Interviewer: The target is an HMA domain-containing protein from Bacilli, with the sequence: MAEETIFVNDATSEKPIQEIERLLHQLDGIERVLLDTSDGEIKVEFDDEKISIEQIVNTLKQHNFC

The starting antibody Fv, with heavy (HC) and light (LC) chains each numbered sequentially, is: VH: EVQLVQSGAEVKKPGASVKVSCKASGYNFDVHIIHWVRQAPGQGLEWIGGIFPAFGTTKYRQKFQGRVTMTADTSTSTVYMELSSLRSEDTAVYYCARHGGRSSSGDDNEPLGVWGQGTLVTVSS VL: DVQVTQSPSSLSASVGDRVTITCRSSQSLLSSSGRNLLSWYLHKPGKAPQLLIYEGSNRASGVPDRFSGSGSGTDFTLTISSLQPEDFATYYCMQDYSRPLTFGQGTKVEIK

Modelled complex:
Amino acid sequence: MAEETIFVNDATSEKPIQEIERLLHQLDGIERVLLDTSDGEIKVEFDDEKISIEQIVNTLKQHNFC
Amino acid sequence: EVQLVQSGAEVKKPGASVKVSCKASGYNFDVHIIHWVRQAPGQGLEWIGGIFPAFGTTKYRQKFQGRVTMTADTSTSTVYMELSSLRSEDTAVYYCARHGGRSSSGDDNEPLGVWGQGTLVTVSS
Amino acid sequence: DVQVTQSPSSLSASVGDRVTITCRSSQSLLSSSGRNLLSWYLHKPGKAPQLLIYEGSNRASGVPDRFSGSGSGTDFTLTISSLQPEDFATYYCMQDYSRPLTFGQGTKVEIK
Repeated sequence: MAEETIFVNDATSEKPIQEIERLLHQLDGIERVLLDTSDGEIKVEFDDEKISIEQIVNTLKQHNFC
Repeated sequence: EVQLVQSGAEVKKPGASVKVSCKASGYNFDVHIIHWVRQAPGQGLEWIGGIFPAFGTTKYRQKFQGRVTMTADTSTSTVYMELSSLRSEDTAVYYCARHGGRSSSGDDNEPLGVWGQGTLVTVSS
Repeated sequence: DVQVTQSPSSLSASVGDRVTITCRSSQSLLSSSGRNLLSWYLHKPGKAPQLLIYEGSNRASGVPDRFSGSGSGTDFTLTISSLQPEDFATYYCMQDYSRPLTFGQGTKVEIK
């Protein structure tokens, strides 16, 4: 089980926050997604045997959350 | 294997700017936060801010907001910290450090386990 | 901001002594996943800080077993079971529960 923190500019509004949560939870291996709306941070807990941080970051890029 | 190597010492006058570099090697630079921490003479450690290189997104401690800019060049695996409007109290050793994750794979849980060697910035008249 | 406060600010001890340094947080550092987001660093003049303990009690790789961390929530302790000459340094706790990241004011350990 692994954990990473990612700075995301759009995580400070409610619509992008809900979209990020929904998107990441569609991925196999995502255990928890914690969003800090005041600071624009995402903390992701994931099974690193199923998904890598690189895959998570690429998914966010593909959906324009950077 | 995992290394952070910083640029050399700088001497600046008040009102000037300084840009310190931090070159990373031995891991996937893009997906781990790089933090900047400083220590002024006789003082403790003070966090300045951090950057997530893949997105170029930053967070700064409030007292530095408006004076600090952090950038990342993913093609050279290098982060830069620029501090403007320098004052004598900005004299310090500046360190970069990687946020937690595995050493070579980047996913271990150790926070700030890898540090650069430090860069002395001296601000004097 | 989450503040962390160390005690004592300095101490003097002999080789072989047990040394205890405390760190108190203004709020709980226990994450929802049950991890204490508090780390301890050693810092010597002219060198980069060195991670000793993470998540309150885990020794970082290569750290001698005379260093141990304990505590949970708001109260944490770094213990050096038998002080060695190379342990002369300033020790810092740091919280990474929230931003800004904050360090304690430091504890200078002097060897007699």

Designer: All structures and effects on binding here are computed estimates, untested by experiment.

Interviewer: What happens when the first candidate changes HC Val31 to Ile?

Designer: Predicted binding is greatly reduced. Val31, in CDR-H1, rests against Ile53 and Val57 on a target helix, and with Ile the model finds no reliable placement for the antibody. Ile adds just one carbon, which suggests that this hydrophobic contact has little room to spare. Val stays.

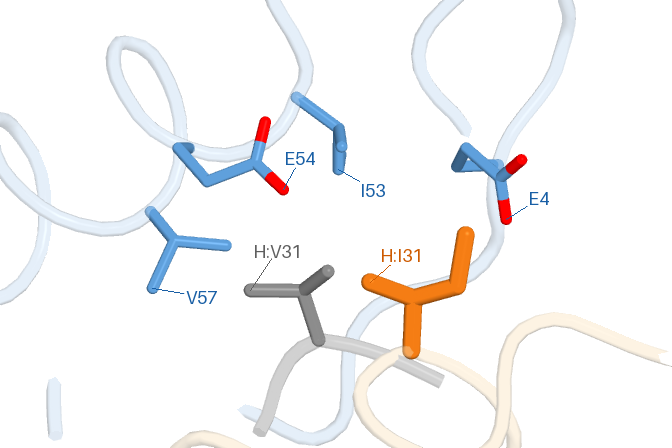
HC Val31 to Ile, with the old side chain gray, the new one orange, and target Glu4, Ile53, Glu54 and Val57 blue. In every panel, a dashed line is a polar contact in that particular model; only those that persist from model to model count as bonds in the text.

Interviewer: What about HC Arg102 to Thr?

Designer: Predicted binding is essentially unchanged. Neither residue holds a steady contact with the target from this CDR-H3 position, so the long, charged side chain appears to contribute little. The parent is kept.

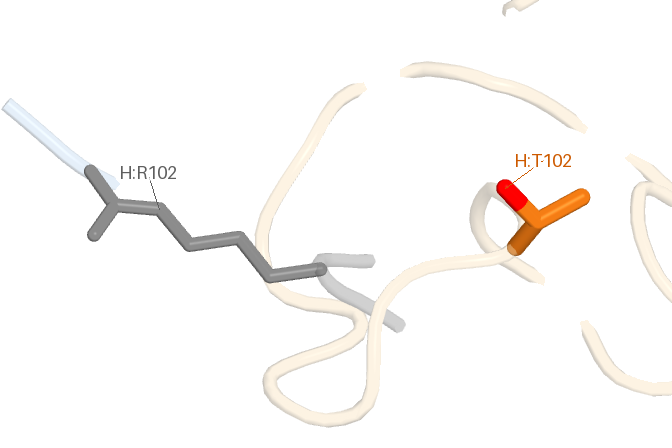
HC Arg102 to Thr, with the old binder laid onto the new pose and no target residue near enough to draw.

Interviewer: How does HC Thr57 to Leu fare?

Designer: Computed binding goes down sharply. In CDR-H2, Thr57 lies along target Phe7, Val8 and Asn9 and hydrogen bonds to the backbone of Phe7. Leu is bulkier and has no hydroxyl, which may explain why no convincing complex emerges. Thr remains.

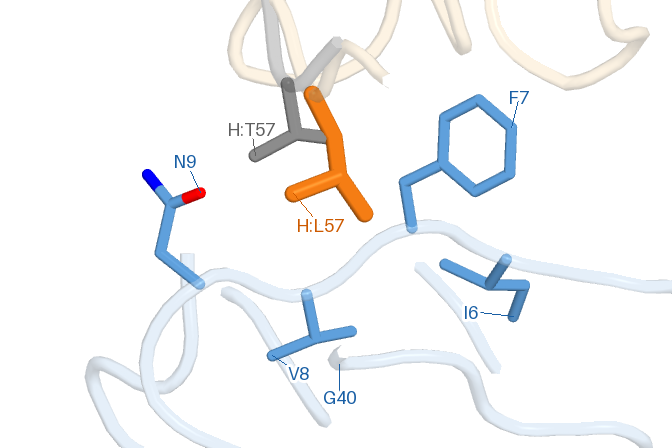
HC Thr57 to Leu, laid onto the parent's pose beside target Ile6, Phe7, Val8, Asn9 and Gly40.

Interviewer: And LC Asp96 to His?

Designer: It is predicted to improve binding. Asp96, in CDR-L3, has no stable target contact, whereas His96 hydrogen bonds through its backbone to target Lys43. Since the ring does not make that bond, the benefit may come from how the loop sits, or from removing a negative charge against an acidic target. This candidate becomes the parent.

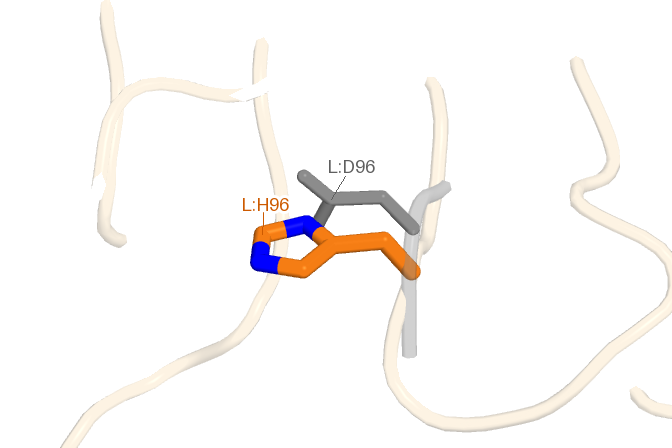
LC Asp96 to His, with no target residue close enough to be drawn.

Interviewer: What does HC Pro111 to Ile do?

Designer: Predicted affinity increases. Neither side chain steadily touches the target, but elsewhere in CDR-H3, HC His99 gains packing and a hydrogen bond with target Thr5, while HC Val31 loses contact with target Glu54. Proline restricts the backbone, so replacing it may let the loop settle differently. The mutation is carried forward.

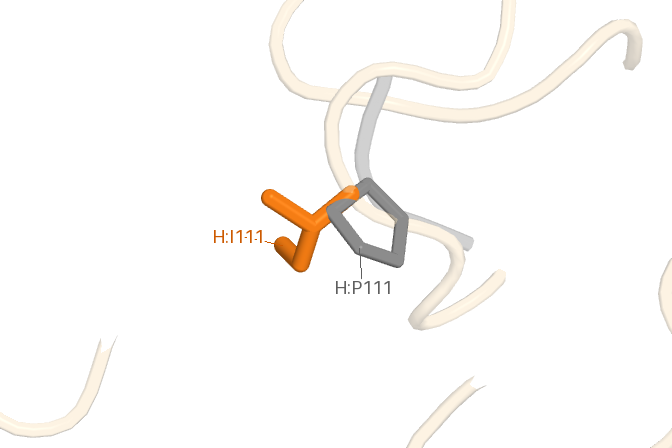
HC Pro111 to Ile, with no target residue within drawing range.

Interviewer: Suppose the mutation is HC Phe52 to Trp.

Designer: That candidate is far inferior by the score. Phe52, in CDR-H2, nestles against target Ile6, Phe7 and Val57, bridging a strand and a helix. Trp yields no trustworthy binding arrangement. It is still aromatic, but its larger ring system probably fits this patch poorly, and the parent keeps Phe.

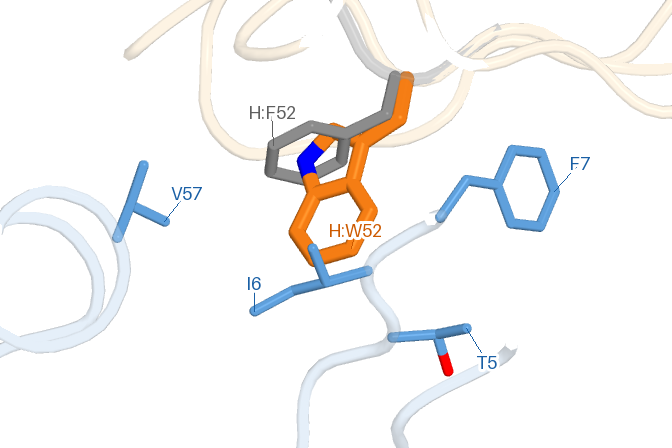
HC Phe52 to Trp, laid onto the parent's pose with target Thr5, Ile6, Phe7 and Val57.

Interviewer: How does HC His32 to Tyr compare with the parent?

Designer: Computed binding stays about level. His32, in CDR-H1, hydrogen bonds to target Glu4, while Tyr instead leans against Glu4 and Ile53. Elsewhere, HC Asp107 gains packing with target Asp48, and HC Phe55 loses it with target Lys61. These exchanges seem to cancel, and His is retained.

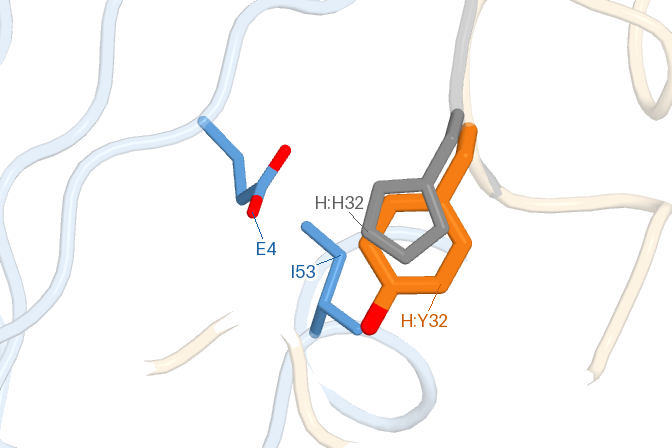
HC His32 to Tyr, alongside target Glu4 and Ile53.

Interviewer: What follows from HC Phe55 to Val?

Designer: Predicted affinity decreases steeply. From CDR-H2, the Phe55 ring reaches target Ile6, Val57, Leu60, Lys61 and Cys66, a mostly hydrophobic surface. With Val, the complex cannot be modeled with confidence. A short, branched side chain presumably cannot span those residues, so Phe stays.

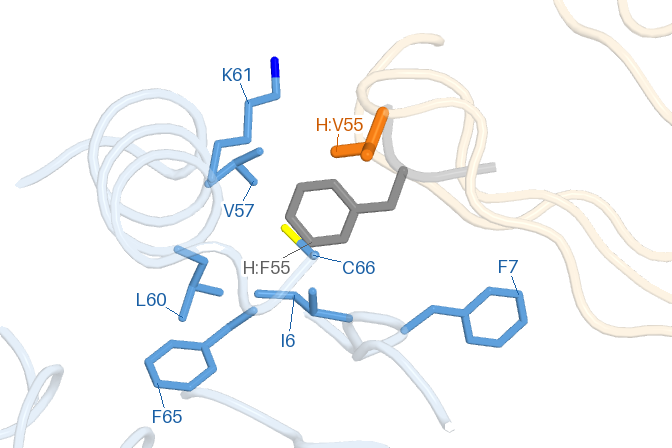
HC Phe55 to Val, among target Ile6, Phe7, Val57, Leu60, Lys61, Phe65 and Cys66.

Interviewer: What is the result for HC Gly100 to Arg?

Designer: Computed binding goes up. Gly100 has no steady contact and Arg only grazes target Glu4, but the surrounding CDR-H3 engages. The backbones of HC Gly101, Arg102 and Ser104 gain hydrogen bonds to target Glu4, the Glu3 backbone and Asp48, respectively. HC Asp107 also no longer sits near the like charge of target Asp48, although HC His99 loses its hydrogen bond to target Thr5. The likely benefit is a reshaped loop, perhaps helped by positive charge near this acidic patch. This is the new parent.

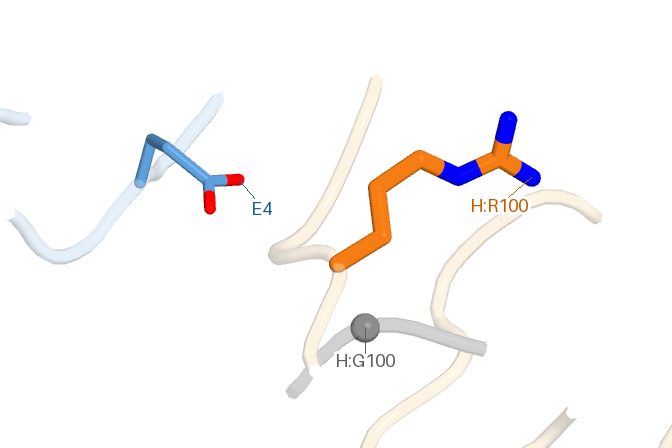
HC Gly100 to Arg, shown with target Glu4.

Interviewer: And HC Phe52 to Ala?

Designer: It is predicted to impair binding severely. Ala removes the ring that meets target Ile6, Phe7 and Val57, and no dependable pose remains. Taken with Trp, this suggests a site that needs filling by something the size and shape of Phe. The mutation is dropped.

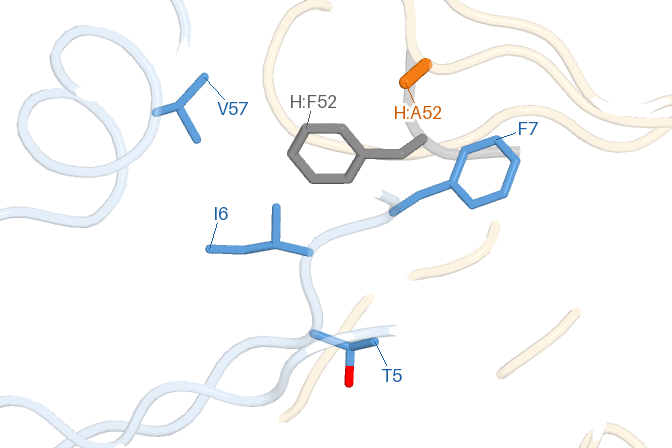
HC Phe52 to Ala, next to target Thr5, Ile6, Phe7 and Val57.

Interviewer: Where does LC Arg35 to Asn land?

Designer: Predicted affinity is about the same. In the parent, this CDR-L1 arginine only brushes target Glu3 and Glu45. Asn makes no lasting contact, while LC Ser33 picks up a hydrogen bond to target Arg32. The charge seems dispensable here, but the parent stands.

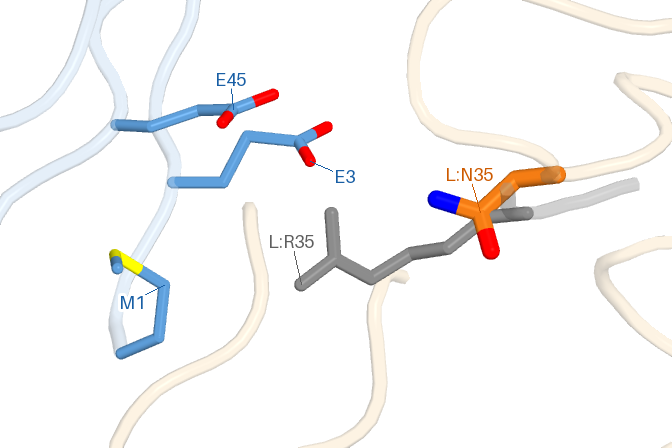
LC Arg35 to Asn, with target Met1, Glu3 and Glu45.

Interviewer: How about HC Thr58 to Arg?

Designer: The candidate is comparable by the score. Thr58, in CDR-H2, hardly reaches target Phe7, and Arg finds no steady partner. HC Asn28 gains packing against target Glu54, with no evident benefit. Position 58 looks peripheral, and Thr is kept.

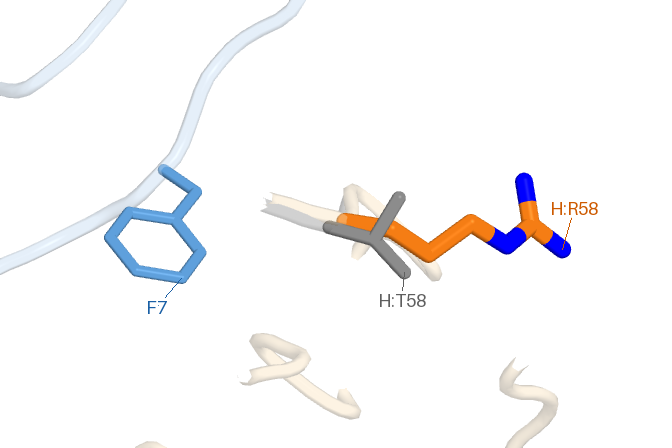
HC Thr58 to Arg, shown with target Phe7.

Interviewer: What comes of HC Thr57 to Tyr?

Designer: Predicted binding is reduced. Tyr still lies against target Phe7, Val8 and Asn9, and it adds packing with target Cys66 and a hydrogen bond to that residue's backbone. HC Asn28 also gains packing with target Glu54. However, the bond to the Phe7 backbone is gone. Together with Leu, this implies that a small side chain with a well-placed hydroxyl matters more than extra contact. Thr stays.

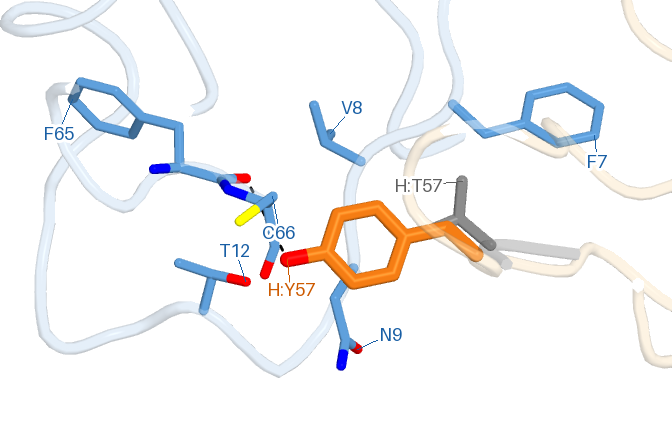
HC Thr57 to Tyr, with target Phe7, Val8, Asn9, Thr12, Phe65 and Cys66.

Interviewer: What happens with HC Gly101 to Phe?

Designer: Computed binding goes down by a wide margin. The backbone of Gly101 hydrogen bonds to target Glu4, and the Phe candidate has no credible bound pose. Glycine may permit a bend or close approach in CDR-H3 that a bulky residue prevents, so it is retained.

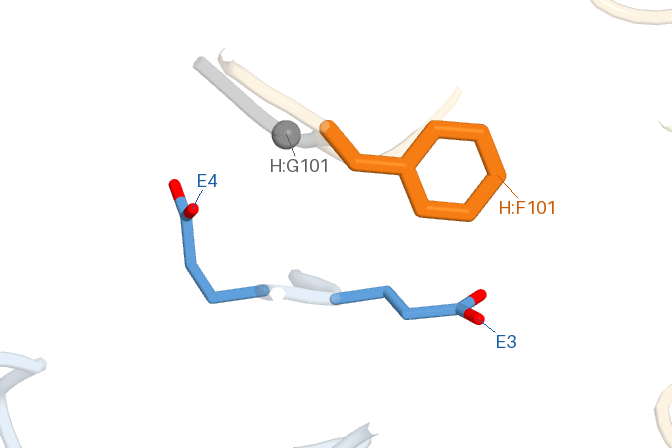
HC Gly101 to Phe, beside target Glu3 and Glu4.

Interviewer: How does HC Ile33 to Gln turn out?

Designer: It is inferior by the score. Ile33, in CDR-H1, presses against target Thr5 and Phe7. Gln keeps the Phe7 contact but trades packing on Thr5 for a hydrogen bond to its backbone, and HC Asn28 gains packing with target Glu54. The new bond apparently does not repay the lost hydrophobic fit. The parent is unchanged.

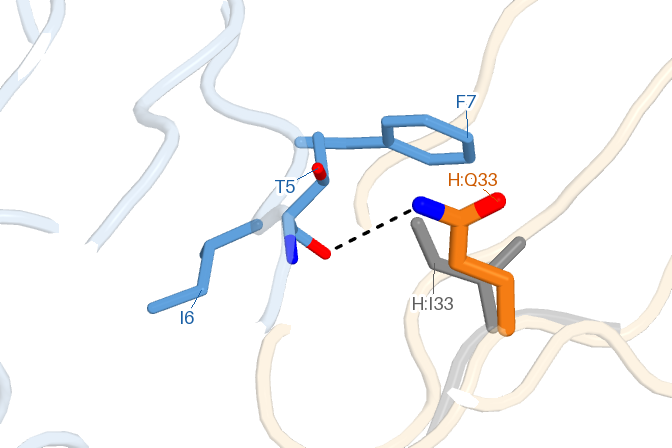
HC Ile33 to Gln, facing target Thr5, Ile6 and Phe7.

Interviewer: And HC Ile33 to Glu?

Designer: Predicted affinity decreases greatly. Where Ile sits against target Thr5 and Phe7, Glu leaves the pose uncertain. It resembles Gln in shape, so the greater loss may reflect the cost of burying a negative charge against an already acidic protein. Ile stays.

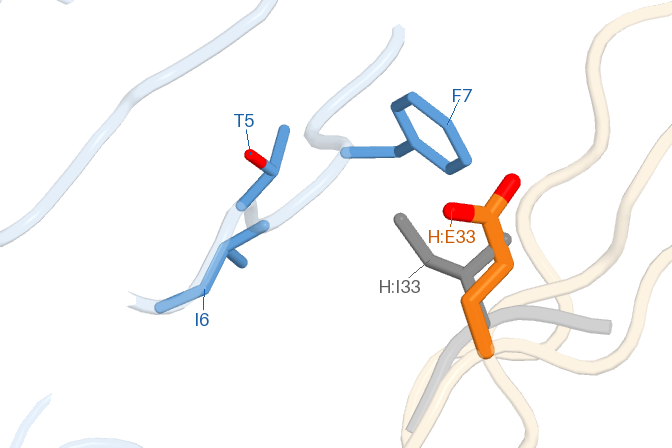
HC Ile33 to Glu, facing target Thr5, Ile6 and Phe7.

Interviewer: Which design is best overall?

Designer: The one combining LC Asp96 to His, HC Pro111 to Ile and HC Gly100 to Arg. Its predicted binding is greatly improved over the start, and its interface is modeled with confidence. Its sequence is: VH: EVQLVQSGAEVKKPGASVKVSCKASGYNFDVHIIHWVRQAPGQGLEWIGGIFPAFGTTKYRQKFQGRVTMTADTSTSTVYMELSSLRSEDTAVYYCARHRGRSSSGDDNEILGVWGQGTLVTVSS VL: DVQVTQSPSSLSASVGDRVTITCRSSQSLLSSSGRNLLSWYLHKPGKAPQLLIYEGSNRASGVPDRFSGSGSGTDFTLTISSLQPEDFATYYCMQHYSRPLTFGQGTKVEIK

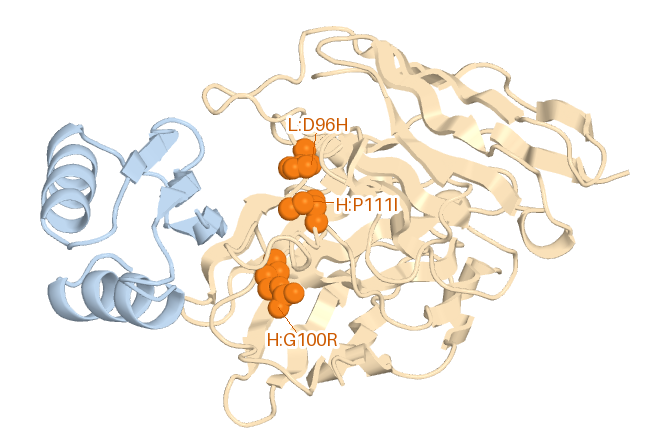
The whole final complex, with the target pale blue, the binder pale orange and the side chains that differ from the start as orange spheres.

Interviewer: What does this target want from a binder?

Designer: The predictions favor a closely fitted hydrophobic core over the target strand from Thr5 to Val8 and the helix bearing Ile53, Val57 and Leu60. That means compact HC Val31, nonpolar HC Ile33, and phenyl rings at HC Phe52 and Phe55, with the small hydroxyl-bearing HC Thr57 bonding to the strand's backbone. Around the core, HC Lys59 bonds to the target backbone at Val8 and Asp39, and LC Arg99 forms salt bridges with target Asp39 and Glu41, though no candidate tests either position.

They also favor a CDR-H3 whose backbone reaches target Glu3, Glu4 and Asp48, with Arg at HC position 100, Gly at 101 and Ile at 111, along with His at LC position 96. The gains appear to come mainly through loop placement and backbone bonds, whereas the mutations at HC positions 32, 58 and 102 and LC position 35 make little difference. The predictions argue against added bulk at HC positions 31, 57 and 101, resizing HC Phe52, shrinking HC Phe55, and putting a polar or, especially, acidic side chain in place of HC Ile33.